User: The target is cellulose synthase from Alphaproteobacteria, possibly just one domain of it.
Target sequence: MEGLAAALSQVAGDEQALRILAGAGSAIAREHAIPASNSLAELKAAMNEGLQSLDWGQVDIYEAEKALEFVVVGYPYFDGVEAQTAFAAILEALLEGWLTQQAARPGLAMRLAERGSGSYPPLVFRYERSGL
Starting minibinder: SSEKPDIDIDALLKKIKKNAKESFFLIILIHLYKMFKEIPDEKNKEILKAVLKVFVEEKKDFSKDVKEVVIEILKELAEKNPEFKELYEEFKKS

The predicted pose of the binder on its target:
Amino acid sequence: MEGLAAALSQVAGDEQALRILAGAGSAIAREHAIPASNSLAELKAAMNEGLQSLDWGQVDIYEAEKALEFVVVGYPYFDGVEAQTAFAAILEALLEGWLTQQAARPGLAMRLAERGSGSYPPLVFRYERSGL
Amino acid sequence: SSEKPDIDIDALLKKIKKNAKESFFLIILIHLYKMFKEIPDEKNKEILKAVLKVFVEEKKDFSKDVKEVVIEILKELAEKNPEFKELYEEFKKS
């Protein structure tokens, strides 16, 4: 099954495949909205309930000076770079969709900030001003 | 909508909790299926077909719950689109 992301990229092209994957993540966020949260602890709990229902691991939230960092561990491991990239793209859009529902602030965007080194690194997403 | 949706994502999430990789791949399939239903152009059809071929070729690697979702998608597609009939029949054989 890890060849599915490669098949998508082969038929649609790399850029279109990523847009499709982001669309899938955003659609999940809309169809499975999380409740309004009054704290980062409540937001973390709500996001983790959604991720746990998919067995997509768990998220921790950290405050940085001008951003929130979302660290995901225990996500499904993929050997192929294309499948890893596809999963990260879906997860990025899902987390962003959930946050947009909470804050409704223009100019903030979620982006994958780093993928750690090693065989099973955490995925780090940063929610911050998009450069506008 | 007053019409019953083809696939319920909520029900899917409950069924496939035991296999994170299956949920990931099925979410992609369902999204592509919805894209084709909304905009049934040749590009969306070829994308959906390419992904469905992977599901057919690797059918033995999937749980019963995933196979049930895939066969319902193929059945509906084959009713209106003859090009999916071969994939549907191939998926049904085992």
């Amino acid at each position: 099954m890890e060849g599915l992301a490669a098949a998508l990229s082969q038929v649609a092209g790399d850029e279109q495949a990523l847009r499709i994957l982001a669309g899938a993540g955003s659609a999940i966020a809309r169809e499975h909205a999380i409740p309004a949260s009054n704290s980062l602890a409540e937001l973390k709990a709500a996001m983790n309930e959604g991720l746990q229902s998919l067995d997509w691991g768990q998220v921790d939230i950290y405050e940085a000076e001008k951003a929130l960092e979302f660290v995901v561990v225990g996500y499904p491991y993929f050997d192929g770079v294309e499948a890893q990239t596809a999963f990260a793209a879906i997860l990025e859009a899902l987390l962003e969709g959930w946050l947009t529902q909470q804050a409704a602030r223009p100019g903030l965007a979620m982006r994958l900030a780093e993928r750690g080194s090693g065989s099973y690194p955490p995925l780090v997403f940063r929610y911050e001003r998009s450069g506008l | 909508s007053s019409e019953k949706p083809d696939i319920d994502i909520d029900a899917l999430l409950k069924k496939i909790k035991k296999n994170a990789k299956e949920s990931f791949f099925l979410i992609i399939l369902i999204h592509l299926y919805k894209m084709f239903k909304e905009i049934p152009d040749e590009k969306n059809k070829e994308i959906l077909k390419a992904v469905l071929k992977v599901f057919v070729e690797e059918k033995k690697d999937f749980s019963k719950d995933v196979k049930e979702v895939v066969i319902e998608i193929l059945k509906e597609l084959a009713e209106k689109n003859p090009e999916f009939k071969e994939l549907y029949e191939e998926f049904k054989k085992s």

Model: All structures and effects here are computed predictions, and none is confirmed by experiment.

User: What do the binder substitutions K21->W, H31->M and V51->L do?

Model: They are predicted to impair binding severely, leaving no reliable pose. Originally, K21 forms a salt bridge with target E2 and a hydrogen bond to the backbone of target Y77, while H31 bonds to the backbone of target I20 and A24. Losing these polar links may matter, as may crowding target L4 with L51, but the effects can't be separated. The starting design remains the current lead.

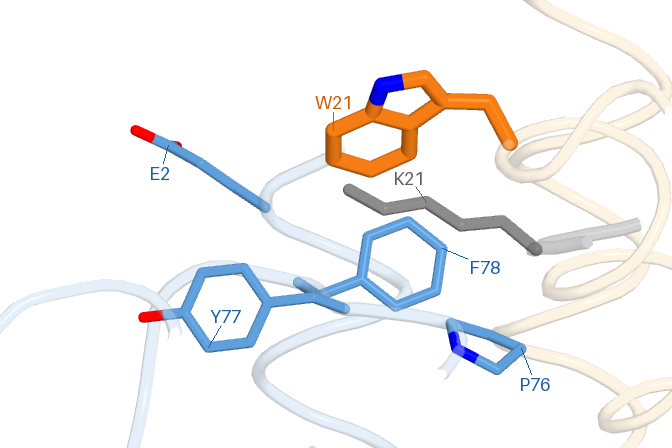
K21->W near target E2, Y77 and F78, with the old side chain gray, the new one orange and target residues blue. Each close-up shows one of several predicted models, with close polar atoms joined by dashes; the description keeps to bonds found in a majority of the models.

User: What about E58->W alone?

Model: The modelled interaction gets much weaker. In the binder's third helix, E58 lies against target M1 and hydrogen-bonds to its backbone. Tryptophan keeps the contact but loses the bond, suggesting that a bulky ring is a poor substitute for a carboxylate here.

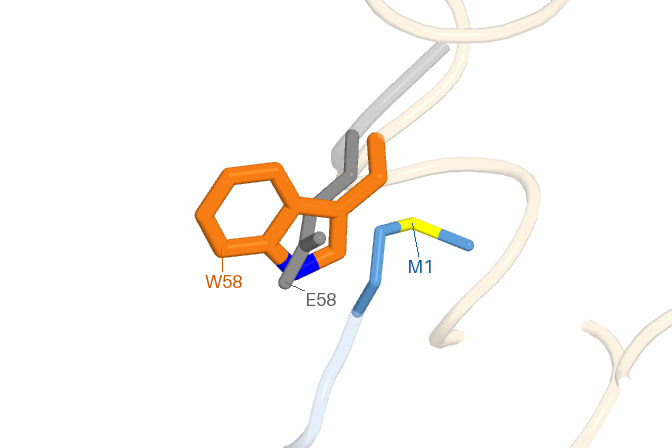
E58->W beside target M1.

User: And D10->L, F25->I and V54->M together?

Model: Predicted binding is essentially unchanged, so they aren't kept. L10 gains packing and a backbone hydrogen bond with target H32. Meanwhile I25 gives up target E2 and F78, and M54 gives up target M1, though both still touch target L4. Gains and losses may cancel.

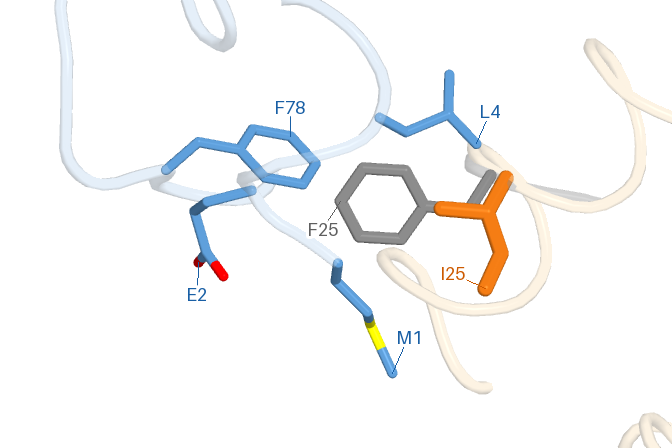
F25->I with target M1, E2, L4 and F78.

User: How does a mutant with D10->E, L32->D and F55->L fare?

Model: It is a large predicted loss, with no dependable placement on the target. L32 normally rests on target I20, where a charged aspartate would plausibly be costly. F55->L also shrinks a side chain covering target M1 and L4, so the cause is uncertain.

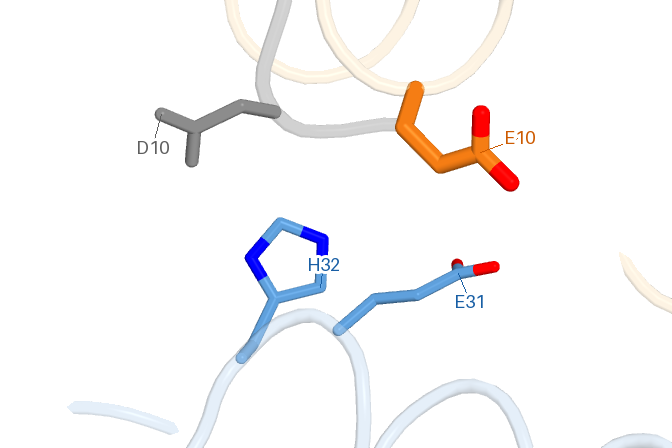
D10->E near target E31 and H32, with the mutant laid onto the earlier design's pose.

User: Suppose we combine D10->H, H31->M and F55->W.

Model: That is predicted to destabilize the complex. H10 makes new hydrogen bonds with target E31, H32 and S53, but M31 loses histidine's bonds to the target backbone, and W55 leaves target M1. Binder I28 also parts from target L4 and I90. The added bonds at the edge apparently can't make up for a looser center.

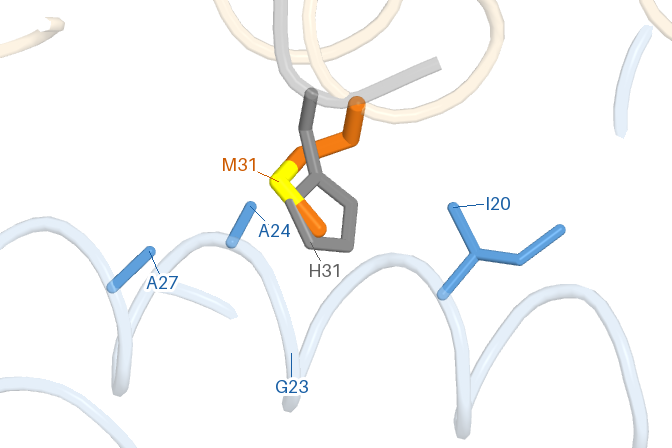
H31->M against target I20, G23, A24 and A27.

User: What happens with F24->Y?

Model: The modelled interaction gets stronger, and this mutant becomes the current lead. The ring, on the binder's second helix, stays against target F78, F87 and I90, while trading target W56 and A86 for L4. Binder A20 gains a backbone hydrogen bond to target D55. The new hydroxyl has no evident bonding partner, so the benefit may come from how the ring settles into this hydrophobic pocket.

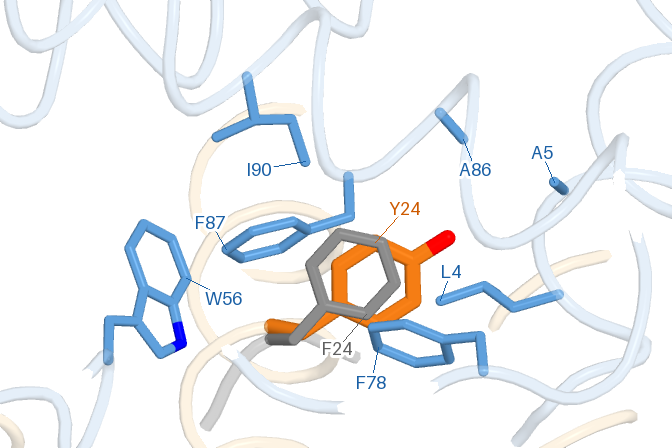
F24->Y among target L4, W56, F78, F87 and I90.

User: What if we add L13->F, F25->H and H31->Y?

Model: They are predicted to boost binding, and all three join Y24 in the current lead. F13 reaches target H32 and L54, where leucine had no lasting contact. H25 touches target M1 as well as L4. Y31 extends across target I20, G23 and A24 to A27, a stretch whose small residues leave room for a flat ring. The gain belongs to the set, and comes although binder K21 and E58 lose their polar links to the target.

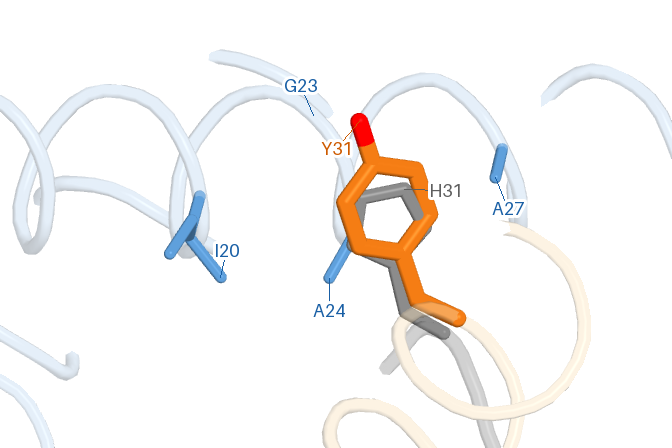
H31->Y over target I20, G23, A24 and A27.

User: From there, what do D10->A, S23->I and I28->V do?

Model: They are predicted to diminish binding. A10 drops away from target E31, and I23 loses serine's hydrogen bond to the backbone of target L54. The shorter V28 keeps target L4 but no longer reaches L21 or I90. Any of these could contribute.

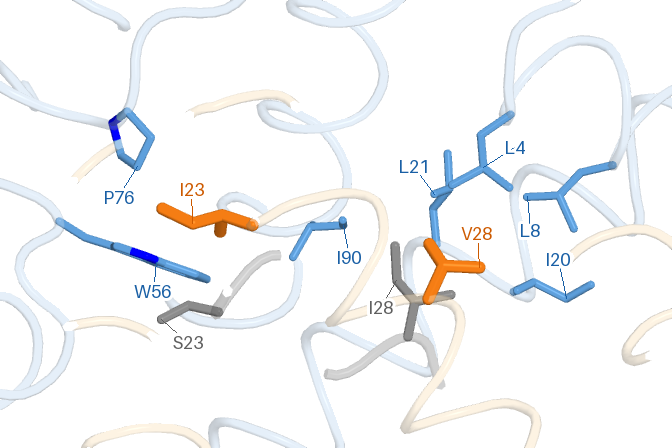
I28->V and S23->I with target L4, L21, W56 and I90.

User: And D10->A with K43->E and E57->S?

Model: The modelled interaction weakens. Neither K43 nor E57 has a persistent target contact to lose. A10 removes a like-charge pairing with target E31, which should help, but it only grazes that residue, and binder K14 comes off target H32. Looser packing by the first helix is a possible explanation.

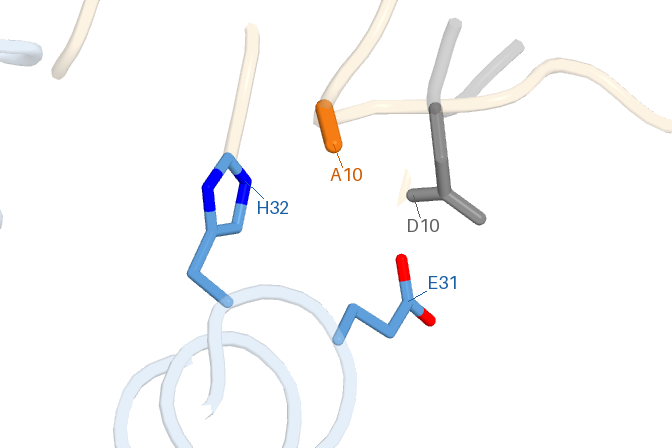
D10->A near target E31 and H32, with the old binder laid onto the new pose.

User: What does Y31->F do by itself?

Model: It is predicted to impair binding. Phenylalanine covers the same target residues, I20, G23, A24 and A27, while binder D10 and K14 lose touch with target E31 and H32. The comparison favors the tyrosine hydroxyl, although no hydrogen bond from it appears to explain why.

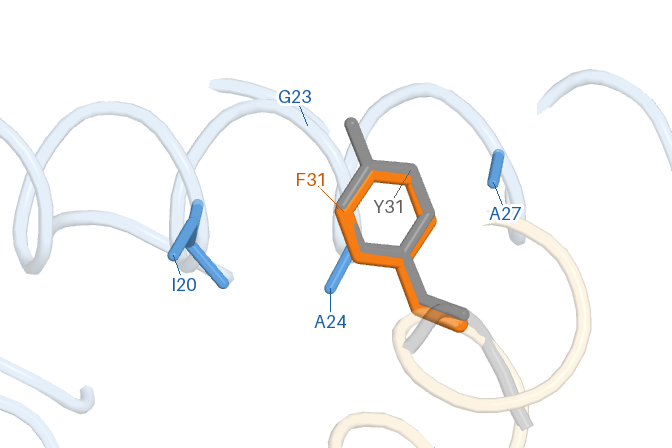
Y31->F over target I20, G23, A24 and A27.

User: How about N19->S, A20->P and I28->V?

Model: Predicted stability holds about level, and the current lead stays. Loop residue N19 has only faint target contacts to lose. P20 still sits on target D55 and P76 and keeps the backbone hydrogen bond to target W56, though not to D55. V28 again loses target L21 and I90, so that shortening is tolerable in this company.

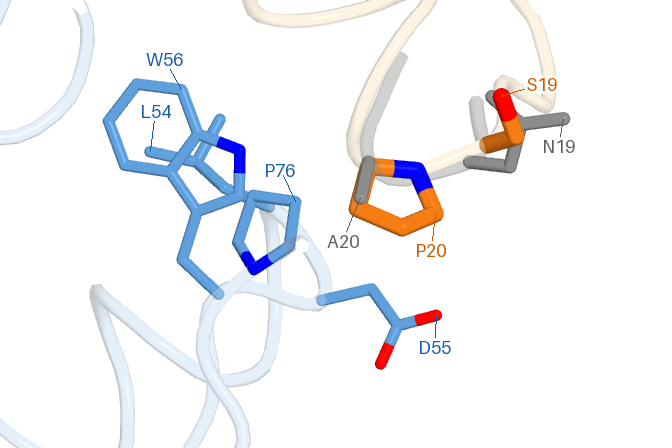
A20->P and N19->S beside target L54, D55, W56 and P76.

User: What comes of K14->E, N19->R and V51->R?

Model: The predicted loss is large, and no trustworthy pose emerges. V51 ordinarily nestles against target L4 and L8, so a long, charged arginine there is a likely culprit. Reversing the charge of K14, which contacts target H32, or enlarging N19 could also contribute.

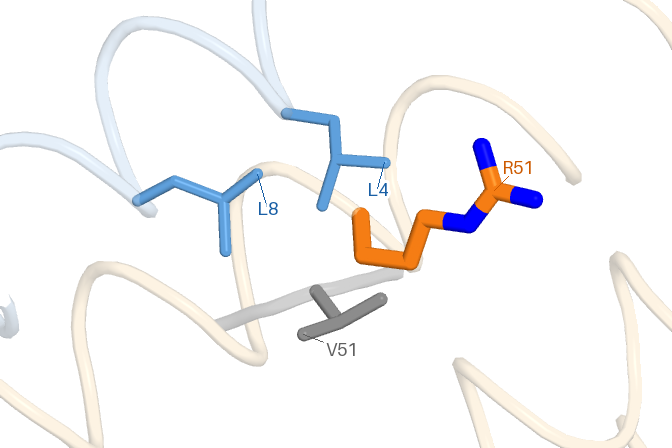
V51->R at target L4 and L8.

User: And A20->V on its own?

Model: It is predicted to destabilize the complex sharply. Valine still touches target D55 and P76, but the backbone hydrogen bonds to target D55 and W56 both disappear. Proline was tolerated in an earlier combination, so the trouble may be valine's branched shape holding the backbone away from this target loop.

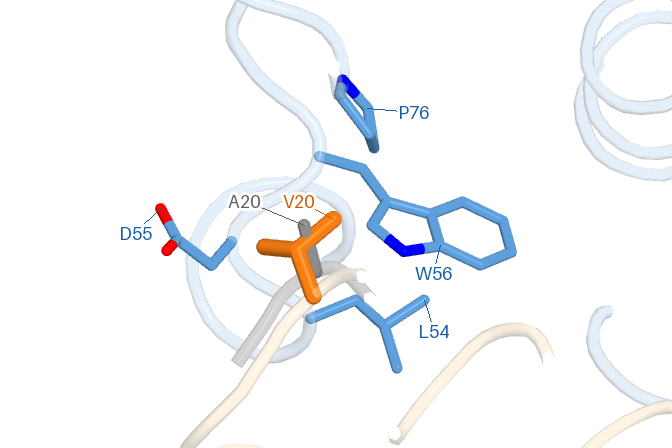
A20->V with target L54, D55, W56 and P76.

User: What about K18->A, S23->V and I27->T?

Model: The modelled interaction is about as strong as before, so the current lead stands. K18 only brushes the target to begin with. V23 keeps contact with target L54 and W56 without serine's hydrogen bond, while T27 retreats from both but holds target A24 and I28. Binder K21 regains its salt bridge to target E2, perhaps compensating.

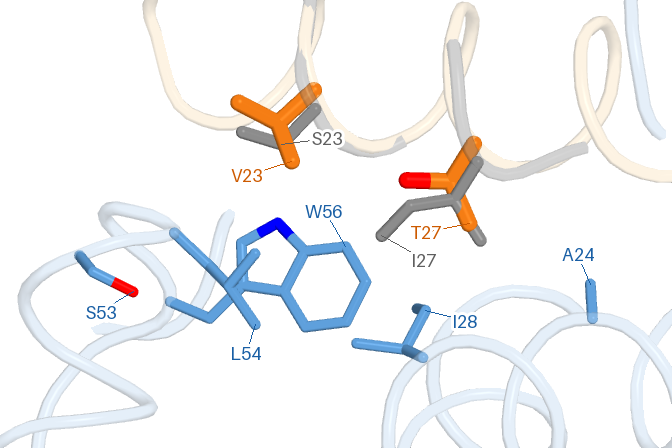
I27->T and S23->V among target A24, I28, L54 and W56.

User: How do F13->I, K18->L and A50->L fare?

Model: They bring a predicted loss. L50 adds target A7 to its contact with V11, and L18 stays peripheral. However, I13 lacks the ring's reach to target H32 and L54, and binder K14 loses H32 too, which may outweigh the extra packing.

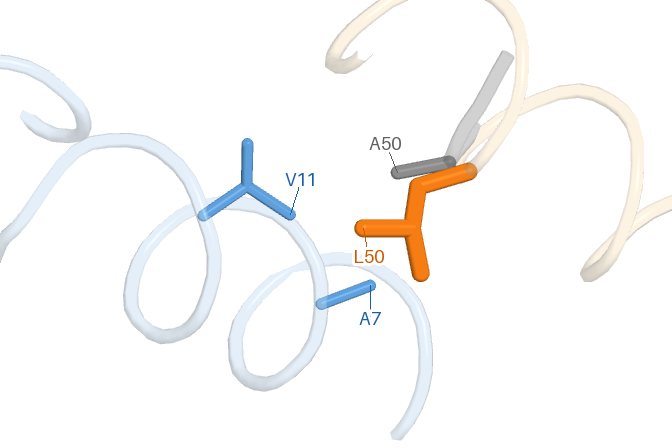
A50->L against target A7 and V11.

User: And D10->E, F13->H and Y31->L?

Model: These are predicted to diminish binding greatly. L31 touches only target A24, uncovering I20, G23 and A27. H13 finds no stable partner, and E10 remains near the like charge of target E31 without packing against it. Losing both rings' contacts probably matters, though their shares are unknown.

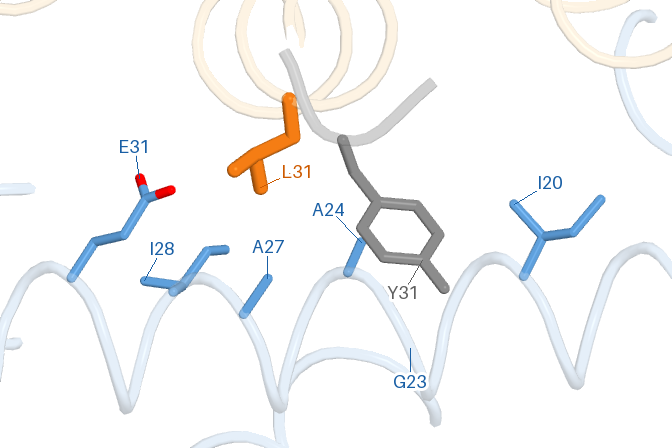
Y31->L with target I20, G23, A24 and A27.

User: What happens with D10->G, K18->R and V54->P?

Model: The modelled interaction gets weaker. G10 scarcely meets target E31, and R18 only skims target Q52, S53 and D55. P54 shifts from target L4 to M1. Proline may distort the third helix and glycine may loosen the first, but neither is tested alone.

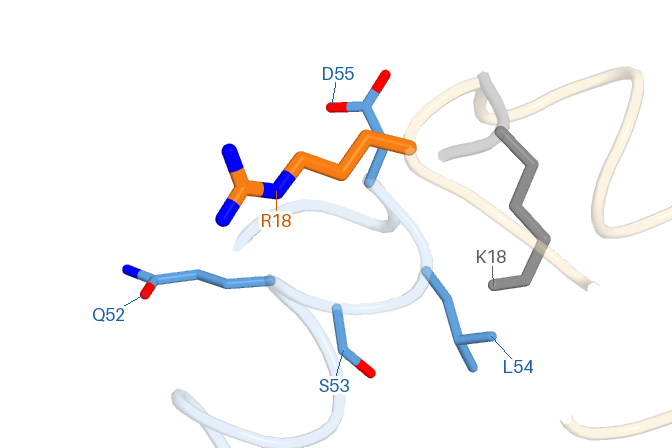
K18->R near target Q52, S53, L54 and D55.

User: Which design is best overall, and what does this target want?

Model: The best carries L13->F, F24->Y, F25->H and H31->Y. It has a confidently modelled interface and is predicted to bind far better than the start.

Final sequence: SSEKPDIDIDALFKKIKKNAKESYHLIILIYLYKMFKEIPDEKNKEILKAVLKVFVEEKKDFSKDVKEVVIEILKELAEKNPEFKELYEEFKKS

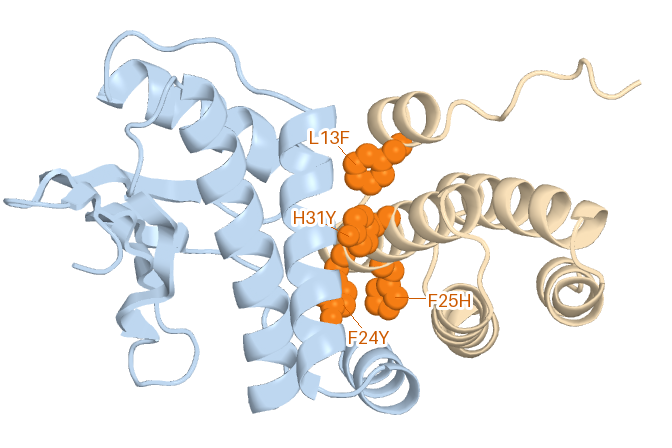
The whole final complex, with the target pale blue, the binder pale orange and side chains that differ from the start as orange spheres.

The predictions favor a largely hydrophobic interface centered on the binder's second helix. Tyrosine is preferred to phenylalanine at both 24, in the pocket of target L4, F78, F87 and I90, and 31, across target I20 to A27. Position 20 suits alanine, or possibly proline, which preserve the backbone bond to target W56.

Around these, the predictions support nonpolar side chains at binder 28, 32, 47, 51 and 54, covering target L4, L8, V11 and I20, with binder K34 pairing with target E31. F13 and H25 belong to a favorable combination but have no individual test. Binder positions 18, 19, 23 and 27 appear more forgiving.

The clearest things to avoid are valine at 20, tryptophan at 58 and removing the hydroxyl of Y31. Evidence from combined substitutions also argues against charges at 32 or 51, a nonaromatic residue at 31, and proline at 54.